# Designing a minibinder against a Bdellovibrionales mRNA interferase

How can a binder bury greasy side chains when charged ones lie all around them? The site on this mRNA interferase from Bdellovibrionales mixes nonpolar surface with arginines, which usually need water or a polar partner. Every structure and binding effect described here was computed, and none was measured.

Target sequence: MTDPHVNSPNFNVGEIWKVKLYPVRGSEQDGIRPCLIVSPNSMNHPLRTVIVVPLTSSPKAWPTRVNVLVKEAQSQACIEHIRSVSKERFIERLGTASEIEMAMTRKHLCAVFSP

Starting binder, 94 residues: SKKVKEAEKRYREALEAYKEALQAVEDFEKNPNDEELSKKAFDKLNELQDKMDEAEKLAKYLDEGEKDKIEKIIFELVKLFVIAWTIYEEAKKQ

The binder began with helices 2 and 3 against the target. Helix 3 laid F75, V78, F81 and W85 across the target's M43, L47, I51, I82 and F113, while acidic residues on both helices paired with the target's R25, R48, R83 and R89. Each variant carried swaps in the binder and was compared with the running best, initially this design.

## Variant 1: F75L and E89Q

Combining F75L with E89Q lowered predicted affinity. In helix 3, F75 had rested against the target's I82, V112 and F113, and E89 had hydrogen-bonded to its S42. The variant could not be placed reliably, and either the lost ring or the lost charge may have been responsible.

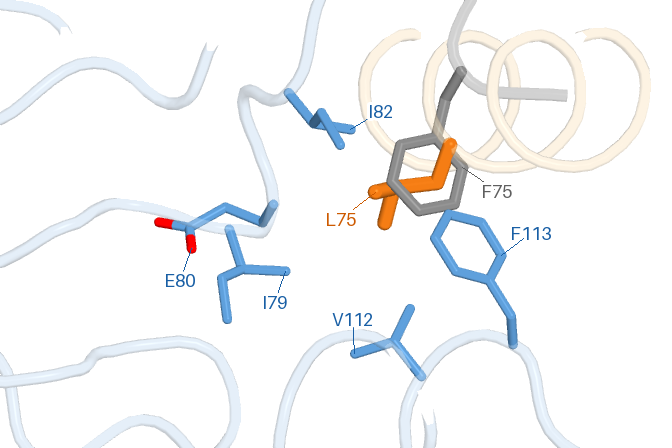
F75L near the target's I82, V112 and F113, with the old side chain gray, the new one orange and target residues blue. In every panel, a dashed line is a polar contact in that particular model; the text follows the consensus of the predictions, so the two can differ.

## Variant 2: Q49R and E64Q

The predicted effect of Q49R with E64Q was negative. Q49, in helix 2, had touched the target's L47 and hydrogen-bonded to its T49; E64 had only grazed its R25 and G26. No dependable pose emerged. Both swaps made the binder more positive, which may suit an arginine-rich site poorly.

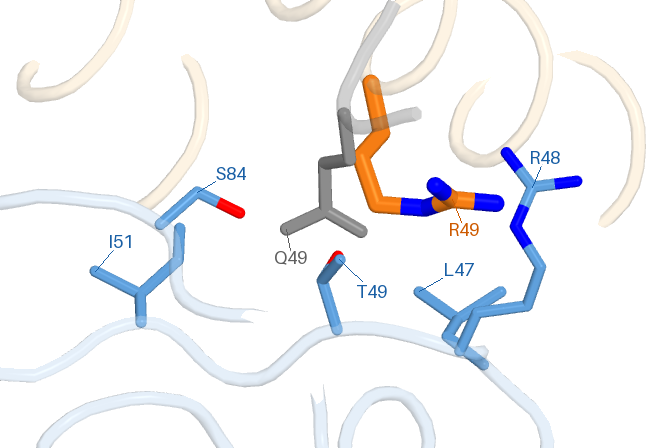
Q49R among the target's L47, R48, T49 and S84.

## Variant 3: V78T

V78T left predicted affinity about unchanged and was not kept. Valine, in helix 3, had contacted the target's I51, I82 and R83; the similarly shaped but polar threonine retained only I51. New contacts from binder E56 and K67 to the target's Y22 and P23, respectively, may have compensated.

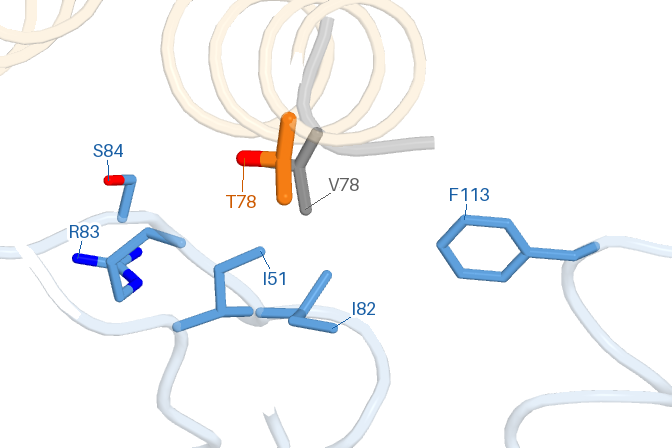
V78T beside the target's I51, I82 and R83.

## Variant 4: F81W

Predicted affinity fell with F81W. The helix 3 phenylalanine had nestled against the target's M43, L47 and I51, whereas the tryptophan variant had no trustworthy placement. The larger ring may have been hard to accommodate in this particular design.

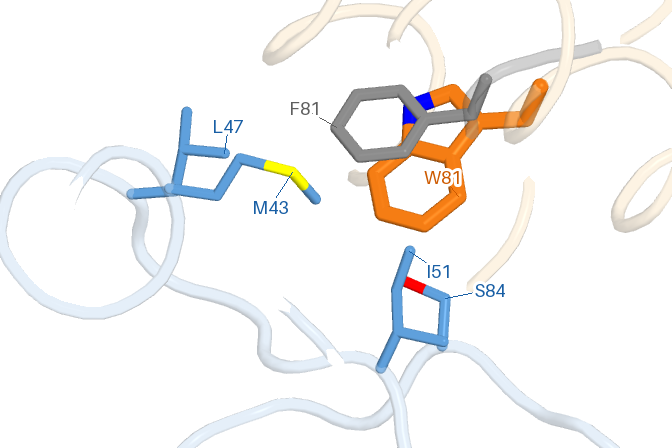
F81W, laid onto the earlier design's pose, near the target's M43, L47 and I51.

## Variant 5: F75L and W85F

Together, F75L and W85F had a negative predicted effect. Both shrank helix 3 side chains, one facing the target's I82, V112 and F113, the other its S42 and M43. Reduced surface coverage is a plausible cause, but the new pose was uncertain.

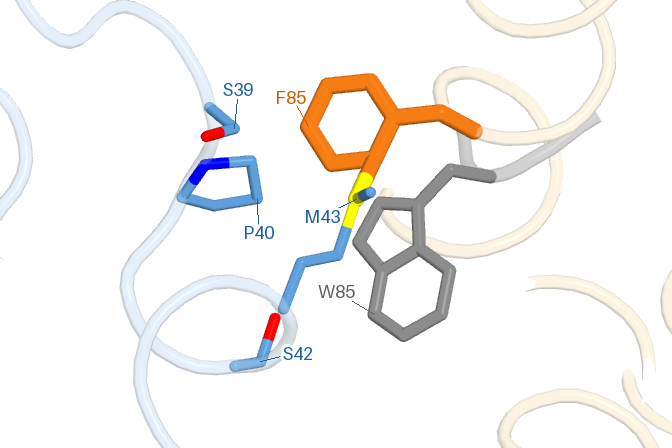
W85F near the target's P40, S42 and M43.

## Variant 6: F75R and F81I

With F75R and F81I, predicted affinity was lower. These swaps removed the rings lying against the target's I82 and F113 and against its M43, L47 and I51, and the binding mode became unclear. Burying arginine in a nonpolar patch is generally costly, though its effect was not isolated.

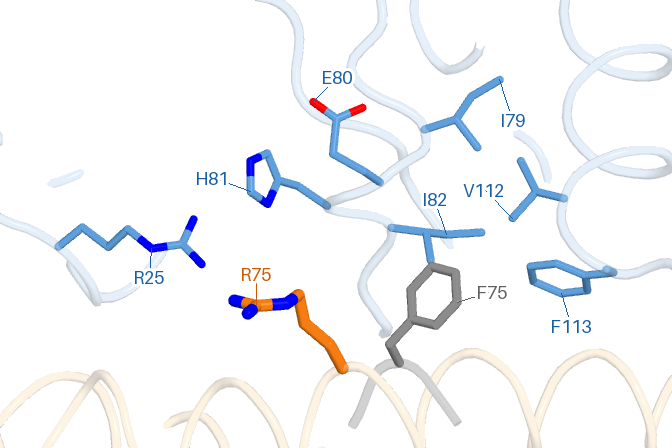
F75R, laid onto the earlier design's pose, near the target's I82, V112 and F113.

## Variant 7: F81L

F81L raised predicted affinity and became the running best. Of phenylalanine's target partners M43, L47 and I51, leucine held only M43, and binder E56 lost its salt bridge to the target's R83. Those losses do not explain the gain; perhaps the smaller side chain let helix 3 settle more comfortably.

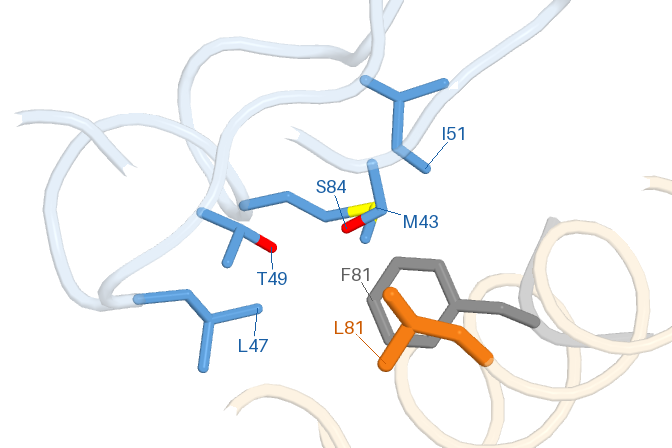
F81L beside the target's M43, L47 and I51.

## Variant 8: F42W and K67D

Added to the F81L design, F42W and K67D had a roughly neutral predicted effect and were dropped. In helix 2, tryptophan met the target's P46 and L47 just as phenylalanine had. In helix 3, aspartate gave up lysine's contact with the target's V24. Either both swaps mattered little or they offset each other.

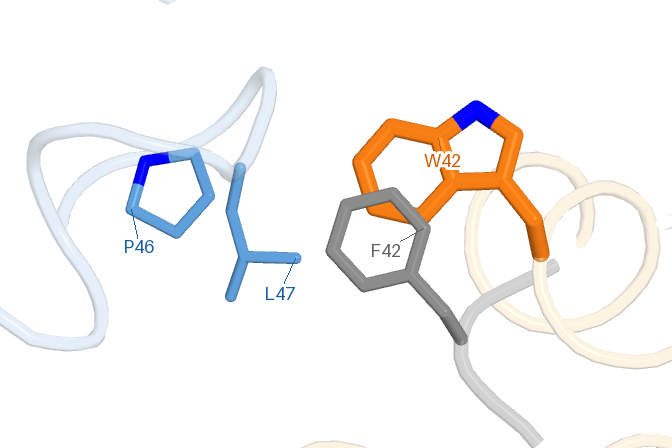
F42W against the target's P46 and L47.

## Variant 9: E47Q and K79L

Predicted affinity dropped sharply with E47Q and K79L. Binder E47, in helix 2, had merely brushed the target's R48, while K79, in helix 3, had leaned on its F113. Leucine would seem a reasonable neighbor for that ring, yet no reliable pose was found. The old contacts do not account for so large a loss.

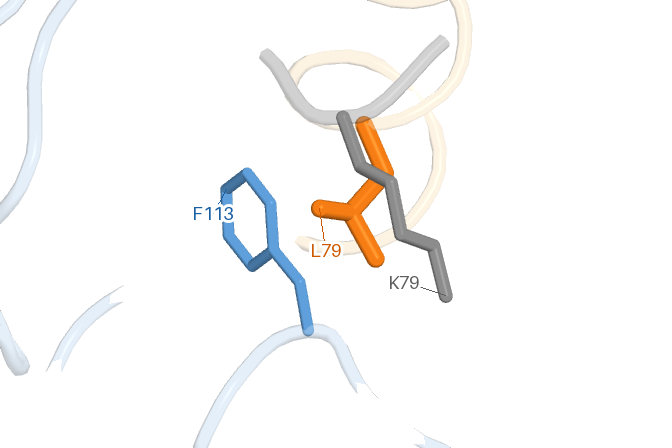
K79L, laid onto the earlier design's pose, beside the target's F113.

## Variant 10: E56I and F75Y

The pair E56I and F75Y gave lower predicted affinity. E56, in helix 2, had been loosely near the target's Y22, R83 and R89, and F75 had covered its I82, V112 and F113. The new pose was doubtful. Removing an acid near arginines or adding a hydroxyl to a greasy patch could each have hurt.

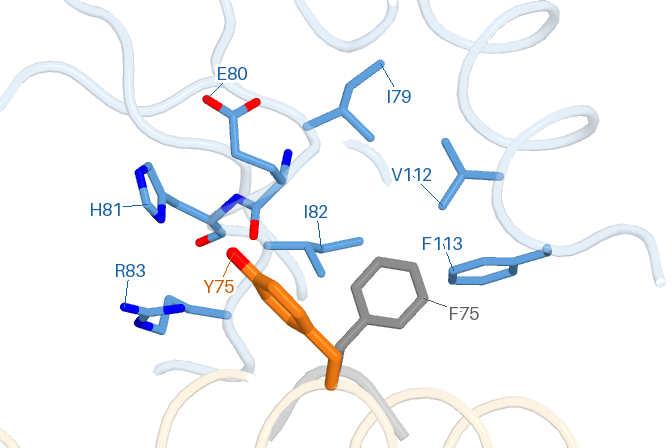
F75Y, laid onto the earlier design's pose, near the target's I82, V112 and F113.

## Variant 11: W85L

On its own, W85L had a strongly negative predicted effect. The helix 3 tryptophan had spanned the target's S42, M43, P46 and L47, and with leucine the binder no longer docked convincingly. This patch probably needs a broad, flat side chain.

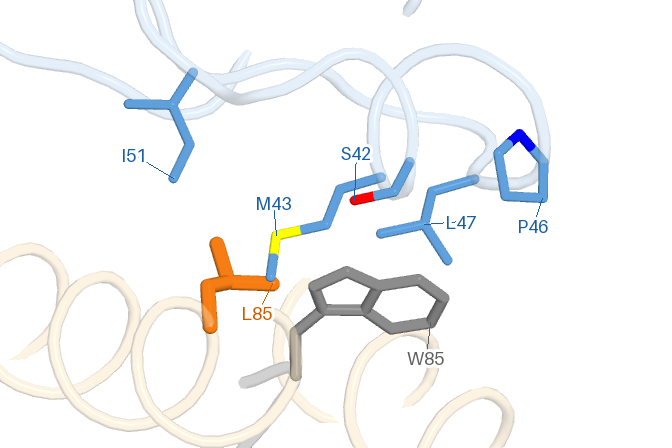
W85L near the target's S42, M43, P46 and L47.

## Variant 12: I74T and Y88R

I74T with Y88R gave much higher predicted affinity, and both joined F81L in the running best. In helix 3, threonine preserved isoleucine's contact with the target's R83. R88 just reached the target's L47, whereas tyrosine had made no steady contact.

The binder also shifted. Its Q49 left the target's L47 and R48 backbone and hydrogen-bonded to S84, its E56 regained the salt bridge to R83, and its A59 met V24, while its F42 lost P46. The gain may have come from this reseating, and neither swap can take the credit alone.

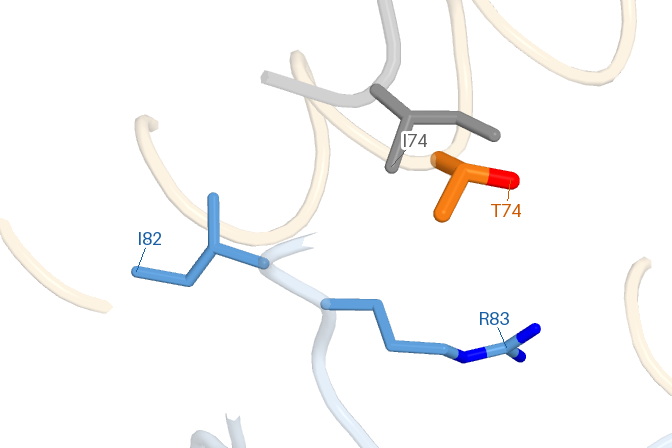
I74T beside the target's I82 and R83.

## Variant 13: K57I and L81W

Predicted affinity held about level with K57I and L81W, so neither was retained. In helix 2, isoleucine took over lysine's contact with the target's Y22. L81 had by now only skimmed the target, whereas tryptophan pressed against its M43, L47 and T49, and binder Q49 gained a hydrogen bond to the target's S84 backbone. The contrast with variant 4 suggests that tryptophan's effect depended on the pose or the accompanying swaps.

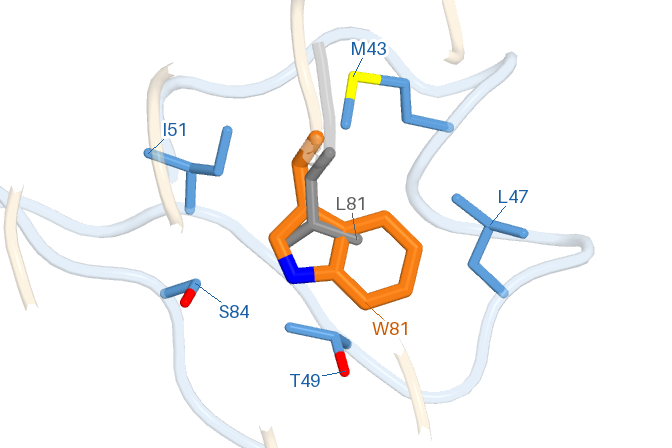
L81W among the target's M43, L47 and T49.

## Variant 14: A59V and L77F

The predicted effect of A59V with L77F was strongly negative. Valine, in helix 2, kept alanine's contact with the target's V24, and F77, in helix 3, pressed on the target's S84, which leucine had hardly reached. Binder Q49 gained the target's S86, while binder N46 lost its R48. These modest changes leave the large drop unexplained, though crowding is possible.

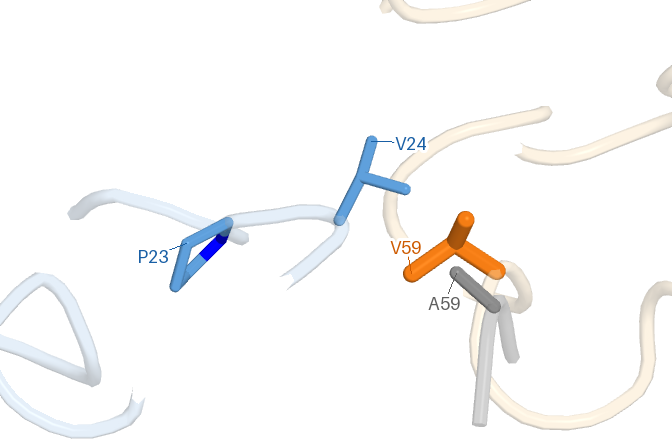
A59V beside the target's P23 and V24.

## Variant 15: L22K and E47D

L22K and E47D made essentially no difference to predicted affinity and were not adopted. Neither binder position, in helices 1 and 2 respectively, touched the target steadily before or after, consistent with the neutral result.

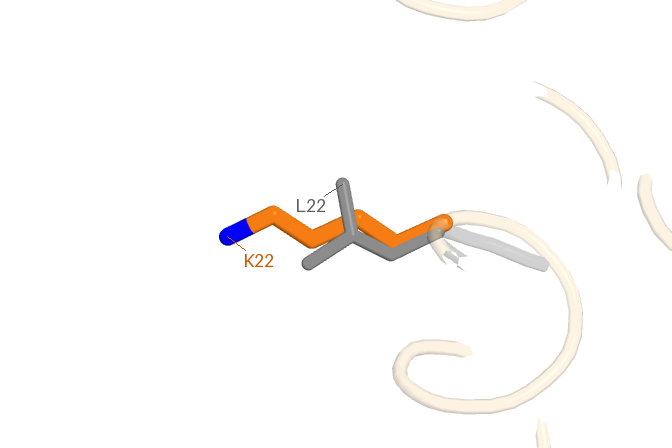
L22K, with no target residue close enough to be drawn.

## Variant 16: V78Y and W85M

Predicted affinity was far lower with V78Y and W85M. In helix 3, V78 had sat among the target's I51, I82, R83 and S84, and W85 had covered its P40, S42 and M43. No credible pose remained. Tyrosine may have been too bulky, although losing tryptophan could have been enough, as W85L suggested.

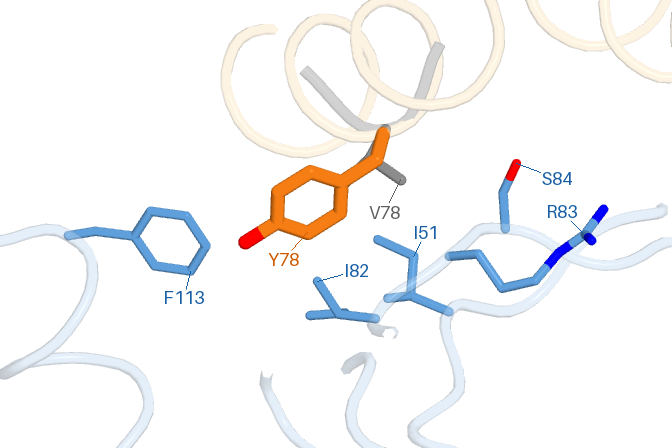
V78Y among the target's I51, I82, R83 and S84.

## What this target wants from a binder

The best design overall was variant 12, carrying I74T, F81L and Y88R. Its predicted affinity was much higher than that of the starting design, and its interface was modelled with confidence.

Final binder: SKKVKEAEKRYREALEAYKEALQAVEDFEKNPNDEELSKKAFDKLNELQDKMDEAEKLAKYLDEGEKDKIEKITFELVKLLVIAWTIREEAKKQ

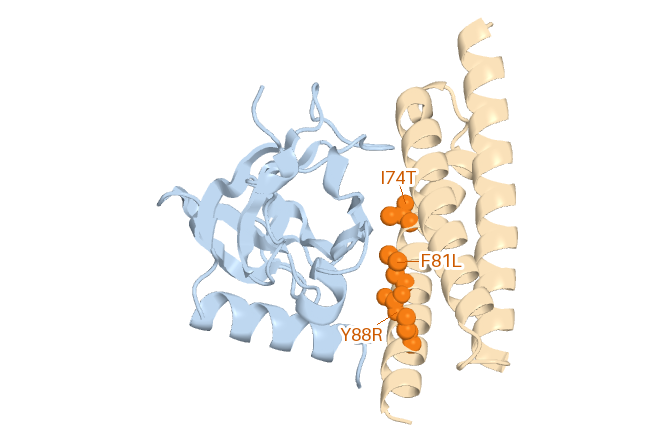
The whole final complex, with the target pale blue, the binder pale orange and side chains that differ from the start as orange spheres.

The predictions favored a nonpolar strip on the binder's helix 3. Tryptophan at position 85, over the target's P40, S42 and M43, had the most direct support. Phenylalanine at 75, against the target's I82 and F113, also looked worth keeping: every replacement accompanied lower predicted affinity, though none was tested alone. Position 78 took compact valine or threonine. At 81, leucine was preferred to phenylalanine, and T74 and R88 were favored as a pair.

Around that strip, the modelled interface matched acids to arginines. Binder D50 paired with the target's R48, D53 and E56 with R89, E56 also with R83, and E64, D68 and E71 with R25. Binder Q49 supplied a neutral hydrogen bond to the target's S84.

The predictions argued against shrinking binder W85 and, less directly, against replacing F75, neutralizing acids near the target's arginines, or enlarging binder positions 59, 77 and 78. Extra bulk at 81 added contacts without a predicted gain, so overall fit seemed a better guide than contact alone.